An antibody Fv against a sigma-70 region 2 domain

A surface that mixes charged and greasy side chains poses a double problem: a binder must cover the nonpolar patches without leaving nearby charges poorly paired. Here the site is largely helical, with arginines and acidic residues interspersed among methionine, leucine and tryptophan. It belongs to an RNA polymerase sigma-70 region 2 domain-containing protein from Actinomycetes.

The target sequence is: MRGKDPGRLSARSNPTLKDRPMLMALAFRMVGSTHDAEDVVQETYARWYAMSPSARAGIKSATAWLVRVAGRICLDHLGSARVRREKYTGEWLP

The starting Fv is: VH: QVQLQESGPGLVKPSETLSLTCTVSGGSNNWGKYYWGWIRQPPGKGLEWIGSIAYLGFTDYNPSLKSRVTISVDTSKNQFSLKMNSMTAADTAVYYCARERKPKGKKPYGFNNKIIAYWGQGTLVTVSS VL: QSALTQPPSVSGAPGQRVAISCTGSSATISDNNGVHWYQQLPRTAPKLLIYGNNKRASGVPDRFSGSQSGTSASLVITGLQPEDEADYFCQSLEVNSLAEVFGTGTKVTVL

All structures and binding outcomes described here are computational predictions, and none comes from an assay. Binder residues carry the prefix H: or L: for the heavy or light chain and are numbered sequentially along each; target residues have no prefix. Each candidate is made from the parent, the best design so far, and compared with it.

The H:G110Q variant is likely to bind the target more avidly than the parent. Glycine at this CDR-H3 position offers only a backbone hydrogen bond to Arg47. Glutamine keeps that bond, lies against Arg47 and Ala50, and hydrogen-bonds to Glu43. The added reach plausibly outweighs the loss of a contact between H:Phe58 and Met30. This candidate becomes the parent.

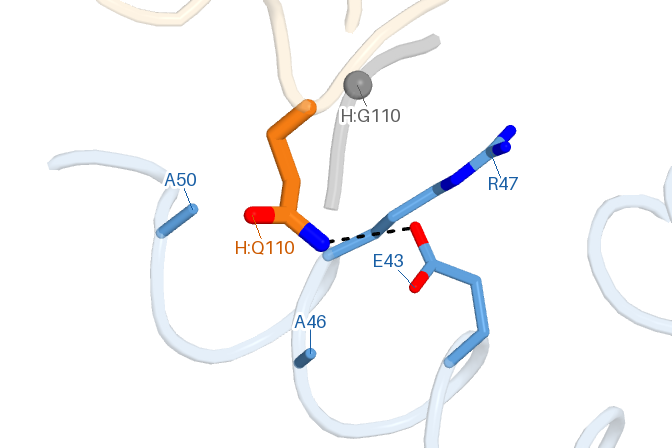
H:G110Q beside Glu43, Ala46, Arg47 and Ala50, with the old side chain gray, the new one orange and target residues blue. Here and below, any dashes link polar atoms that lie close in one sampled model; only those that persist from model to model count as bonds in the text.

When H:D60E/H:N112S is introduced, the predicted complex is weaker. In CDR-H2, H:Asp60 forms salt bridges with Arg68 and Arg72, whereas the longer glutamate pairs only with Arg72. Position H:112 makes little contact as either residue. The hydrogen bonds from H:Tyr35 to Asp76 and H:Gln110 to Glu43 also disappear. Poorer charge pairing is a likely contributor, though neither substitution is isolated.

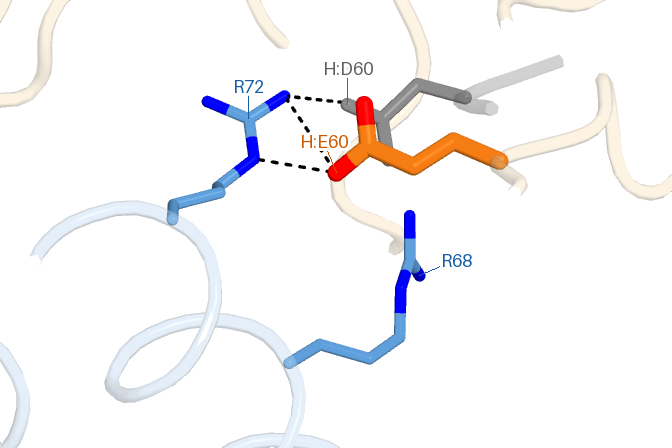
H:D60E beside Arg68 and Arg72.

If H:D60E/H:K102R/L:N96F is tested, it is expected to come out far behind the parent. The residues replaced had paired with Arg68 and Arg72, rested against Asp76 and touched Ile59, respectively. All the replacements are larger and might crowd the interface, but the candidate cannot be placed reliably on the target, so the cause stays open.

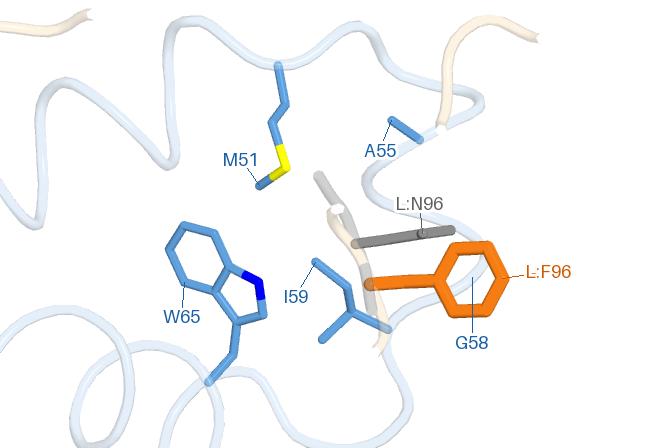
L:N96F with Met51, Ala55, Gly58, Ile59 and Trp65.

The H:D60E/L:L98E variant is predicted to bind far less avidly than the parent. Again no dependable binding geometry emerges. In the parent, L:Leu98 of CDR-L3 nestles against Trp65, Arg68 and Val69. Despite the nearby arginines, glutamate would put a charge on a largely nonpolar patch, probably compounding any cost at H:60.

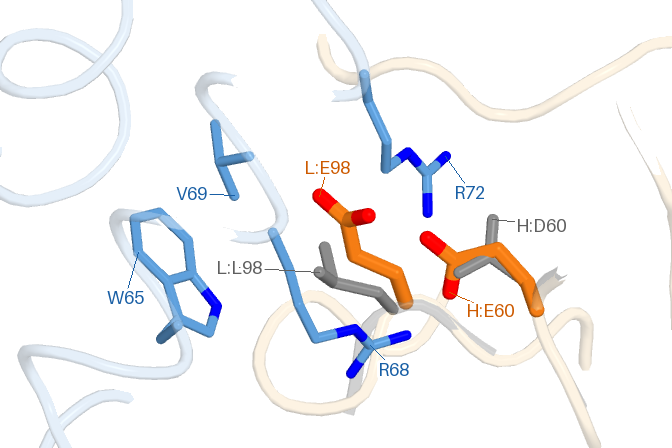
L:L98E and H:D60E laid onto the parent's pose, with Trp65, Arg68, Val69 and Arg72.

With H:F111Q/H:N112S/L:N96I, the modelled complex is weaker. The ring of H:Phe111 in CDR-H3 covers Arg47, Met51 and Trp65, while glutamine finds no lasting contact, and neighboring H:Gln110 loses its hold on Glu43 and Arg47. H:Ser112 remains marginal. L:Ile96 extends the contact at Ile59 to Ala55 and Gly58, but losing the aromatic ring seems to matter more.

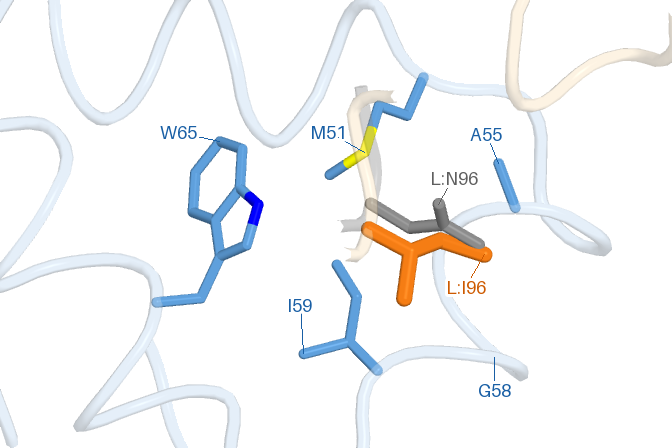
L:N96I with Met51, Ala55, Gly58, Ile59 and Trp65.

On testing, H:G32V/H:K33G is expected to come out ahead of the parent. In CDR-H1, H:Gly32 only grazes Gly79 and Arg82, whereas valine settles against Leu78 and Arg82. Position H:33 merely brushes Gly79 before and after. New nonpolar contact may account for the gain, as may removing a positive charge near an arginine-rich helix. Both substitutions are carried forward.

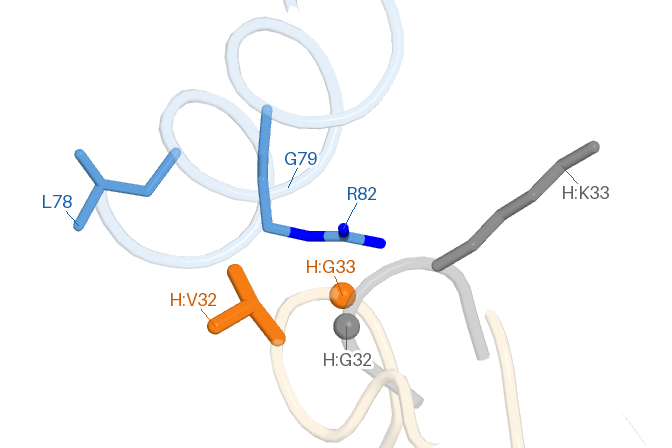
H:G32V and H:K33G beside Leu78, Gly79 and Arg82.

The H:G33R/H:A54W/H:Q110I variant is likely to bind much less avidly than the parent. H:Arg33 restores a positive charge while hardly reaching Val83, and H:Trp54 meets only Leu75, which alanine already touches. H:Ile110 engages Arg47 and Ala50 more than glutamine does in this parent. Elsewhere, H:Lys107 approaches the like-charged Arg47, and L:Asn96 loses a hydrogen bond to the Ala55 backbone. Repulsion and excess bulk are possible causes, but the contacts do not clearly explain so large a drop.

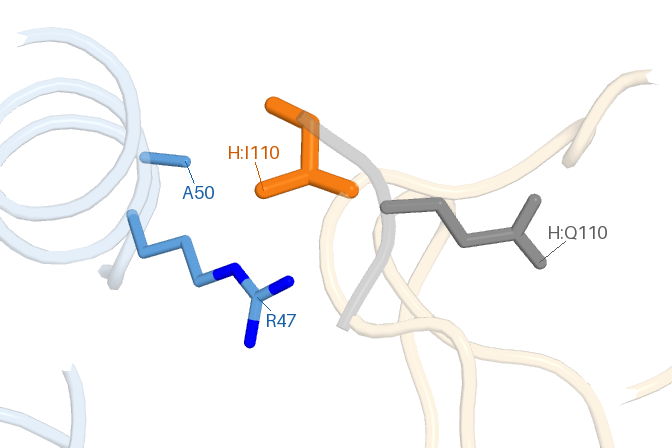
H:Q110I beside Arg47 and Ala50.

When H:G105P/H:Y109T/L:N96I is introduced, the predicted complex is tighter. Neither replaced CDR-H3 residue has a stable target contact in the parent. H:Thr109 now fits against Ala46 and Ala50, and H:Pro105, which skims Arg47, may stiffen the loop. L:Ile96 trades the hydrogen bond to Ala55 for nonpolar contact across Ala55, Gly58 and Ile59. The binder also shifts, bringing H:Lys102 near Arg72, so credit belongs to the set as a whole. This candidate becomes the parent.

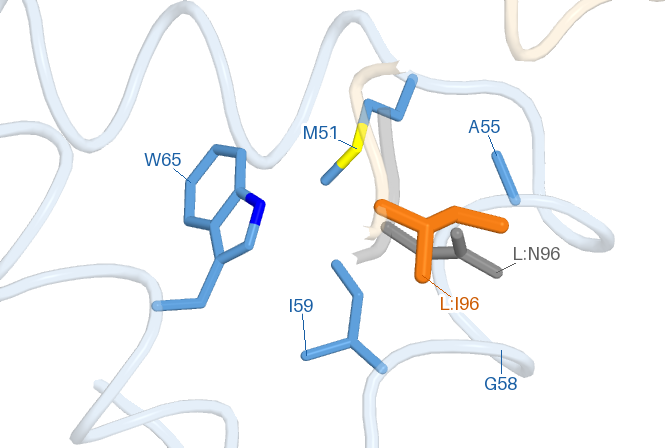
L:N96I with Met51, Ala55, Gly58, Ile59 and Trp65.

If H:P105Y is tested, it should fall behind the parent in predicted binding. Tyrosine gains a hydrogen bond to Glu43, where proline only skims Arg47, but H:Asn30 parts from Arg82 and H:Ala54 from Leu75. The new bond apparently does not repay these losses, and proline may be useful chiefly for the shape it gives the loop.

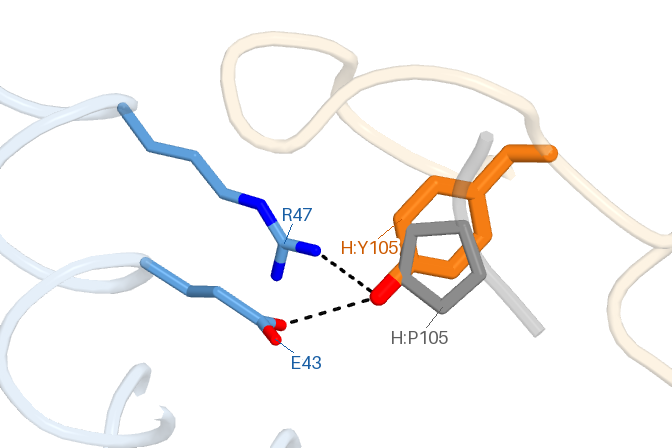
H:P105Y beside Glu43 and Arg47.

The H:D60Y variant is predicted to bind far less avidly than the parent. It has no trustworthy placement on the target. A bulky, neutral ring replaces the carboxylate that bridges Arg68 and Arg72, and because the substitution stands alone, it is direct evidence that this position matters. A small anion seems to suit the arginine pair much better.

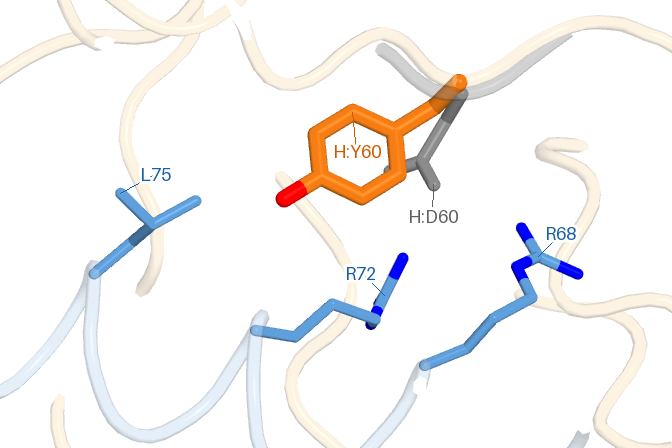
H:D60Y laid onto the parent's pose, with Arg68, Arg72 and Leu75.

Once H:Y55V/H:F111I/L:S97E is introduced, the computed complex is weaker. Isoleucine at H:111 retains Arg47 and Trp65 but lets go of Met51, and H:Val55 gives up tyrosine's faint contact with Leu75 and Leu78. L:Glu97 keeps serine's backbone hydrogen bond to Arg68 without adding a salt bridge. New backbone bonds from H:Asn112 to Arg72 and L:Leu98 to Arg68 do not appear to make up for the thinner nonpolar cover.

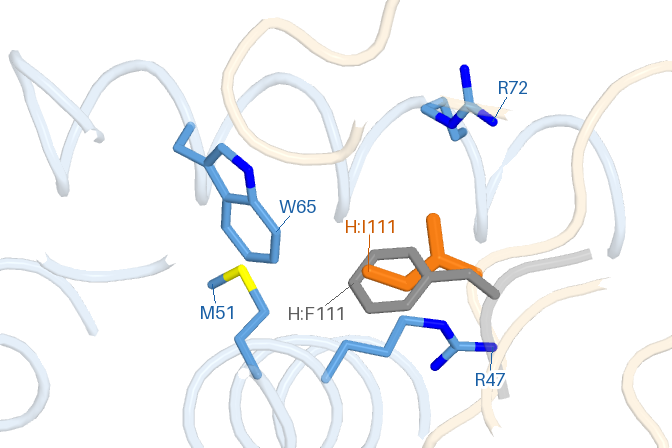
H:F111I with Arg47, Met51, Trp65 and Arg72.

Put to the test, H:A117T/L:L98Q is expected to trail the parent by a wide margin. H:Thr117 adds only a glancing contact with Pro94, while L:Gln98 keeps Val69 but loses Trp65 and Arg68. As with glutamate earlier, a polar replacement for this leucine accompanies a large drop. That points to a need for a hydrophobic side chain, although neither substitution at L:98 is made alone.

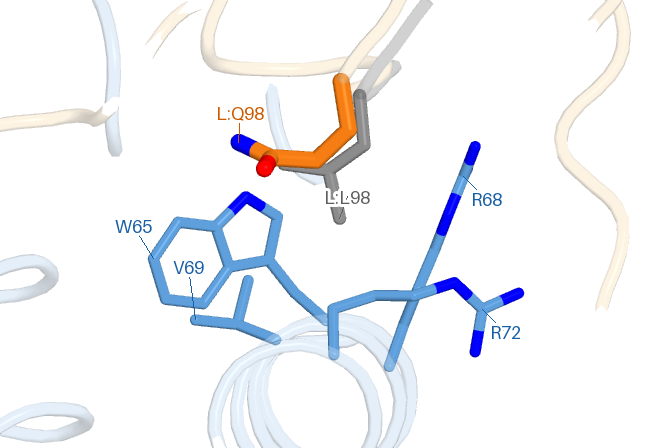
L:L98Q with Trp65, Arg68, Val69 and Arg72.

The H:R101V/H:I115V/L:V95F variant is likely to bind far less avidly than the parent. H:Arg101 of CDR-H3 lies along Val83 and Trp92, whereas valine meets Trp92 and Leu93, and the light touch at H:115 moves from Pro94 to Leu93. L:Phe95 merely keeps valine's contact with Met51 and backbone bond to Trp65. Several hydrogen bonds form with Glu91, suggesting that the target's tail rearranges, but the contacts leave the size of the loss unexplained.

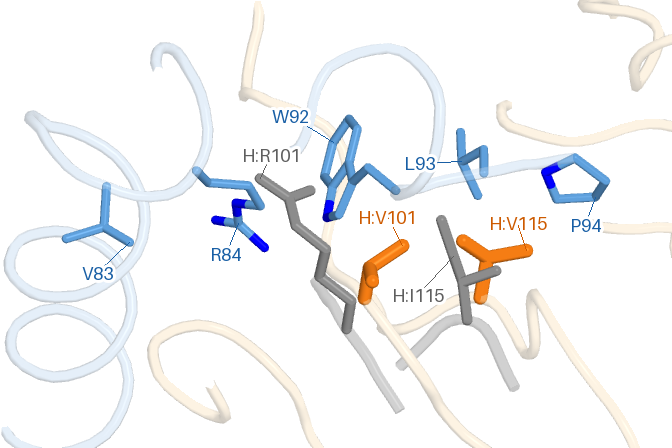
H:R101V and H:I115V with Val83, Arg84, Trp92, Leu93 and Pro94.

When H:D60Q/L:A27V is introduced, the predicted complex is much weaker. Neutral glutamine gives up the salt bridges to Arg68 and Arg72 and scarcely reaches the latter. In CDR-L1, L:Val27 sits more firmly against Ala55, but L:Ser26 loses its hydrogen bond to Ser52, and elsewhere H:Asn30 leaves Arg82. Given the other results at H:60, the missing carboxylate is the likeliest cause.

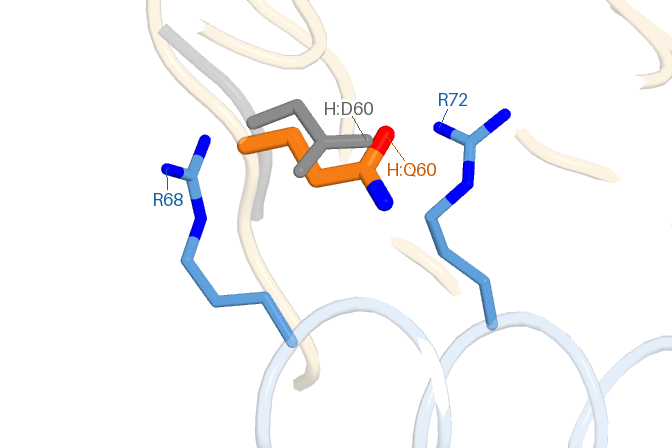
H:D60Q beside Arg68 and Arg72.

If H:S28Q/H:Y34N is tested, it is expected to come out level with the parent. In CDR-H1, H:Asn34 loses tyrosine's hydrogen bond to Glu86, and position H:28 exchanges a faint contact with Glu86 for one with Trp92. The binder shifts on the target. The bond to Glu86 seems dispensable, perhaps because water can replace it, and the parent is retained.

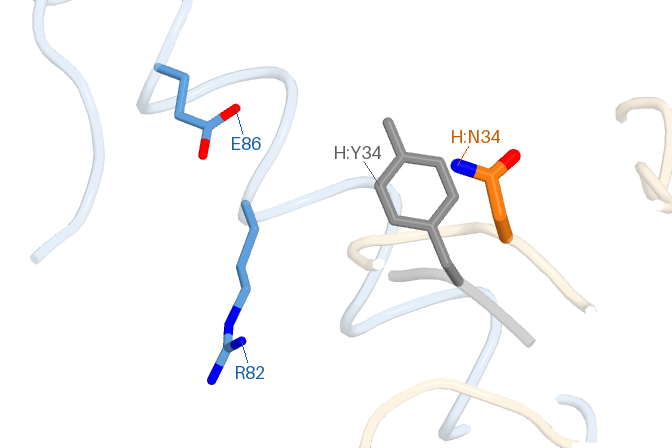
H:Y34N with Arg82 and Glu86.

The L:S26T variant is predicted to bind about as well as the parent. Threonine keeps the hydrogen bond to Ser52, rests against that residue and adds a bond to Ser54. The binder shifts, however, and H:Asn30 loses Arg82, so gains and losses may cancel. The parent is retained.

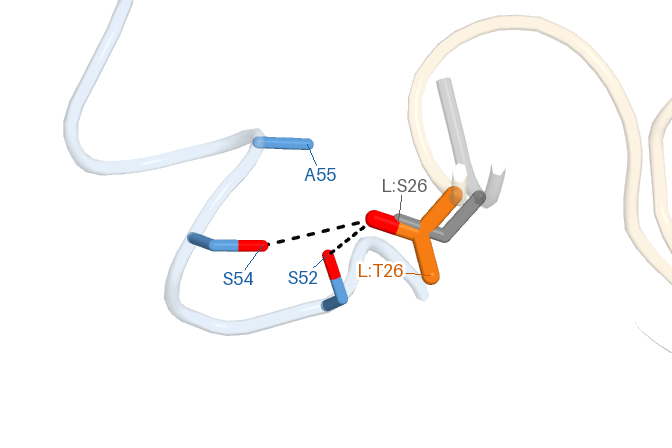
L:S26T with Ser52, Ser54 and Ala55.

The best design overall carries H:G32V/H:K33G/H:G105P/H:Y109T/H:G110Q/L:N96I. It is predicted to bind far better than the starting Fv, and its interface is modelled with confidence.

Its sequence is: VH: QVQLQESGPGLVKPSETLSLTCTVSGGSNNWVGYYWGWIRQPPGKGLEWIGSIAYLGFTDYNPSLKSRVTISVDTSKNQFSLKMNSMTAADTAVYYCARERKPKPKKPTQFNNKIIAYWGQGTLVTVSS VL: QSALTQPPSVSGAPGQRVAISCTGSSATISDNNGVHWYQQLPRTAPKLLIYGNNKRASGVPDRFSGSQSGTSASLVITGLQPEDEADYFCQSLEVISLAEVFGTGTKVTVL

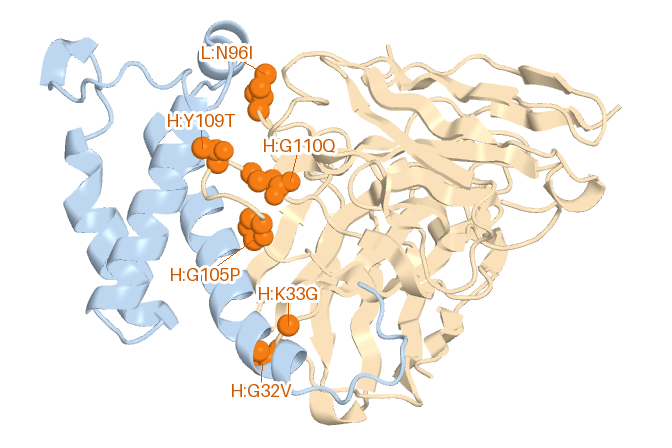
The whole final complex, with the target pale blue, the binder pale orange and side chains that differ from the start as orange spheres.

For this target, the predictions favor a short carboxylate at H:60 between Arg68 and Arg72, flanked by hydrophobic anchors. These are an aromatic ring at H:111 over Arg47, Met51 and Trp65, and leucine at L:98 against Trp65, Arg68 and Val69. Glutamine at H:110 is favored over glycine beside Arg47. As parts of combined substitutions, the predictions also favor proline at H:105, glycine at H:33, and compact branched side chains on the helix faces: valine at H:32, threonine at H:109 and isoleucine at L:96.

They argue against lengthening or neutralizing H:Asp60, making either anchor polar, and probably adding positive charge near the target's arginines. Positions L:26, H:28 and H:34 appear tolerant, and an extra hydrogen bond offers little predicted benefit when it comes at the expense of packing elsewhere.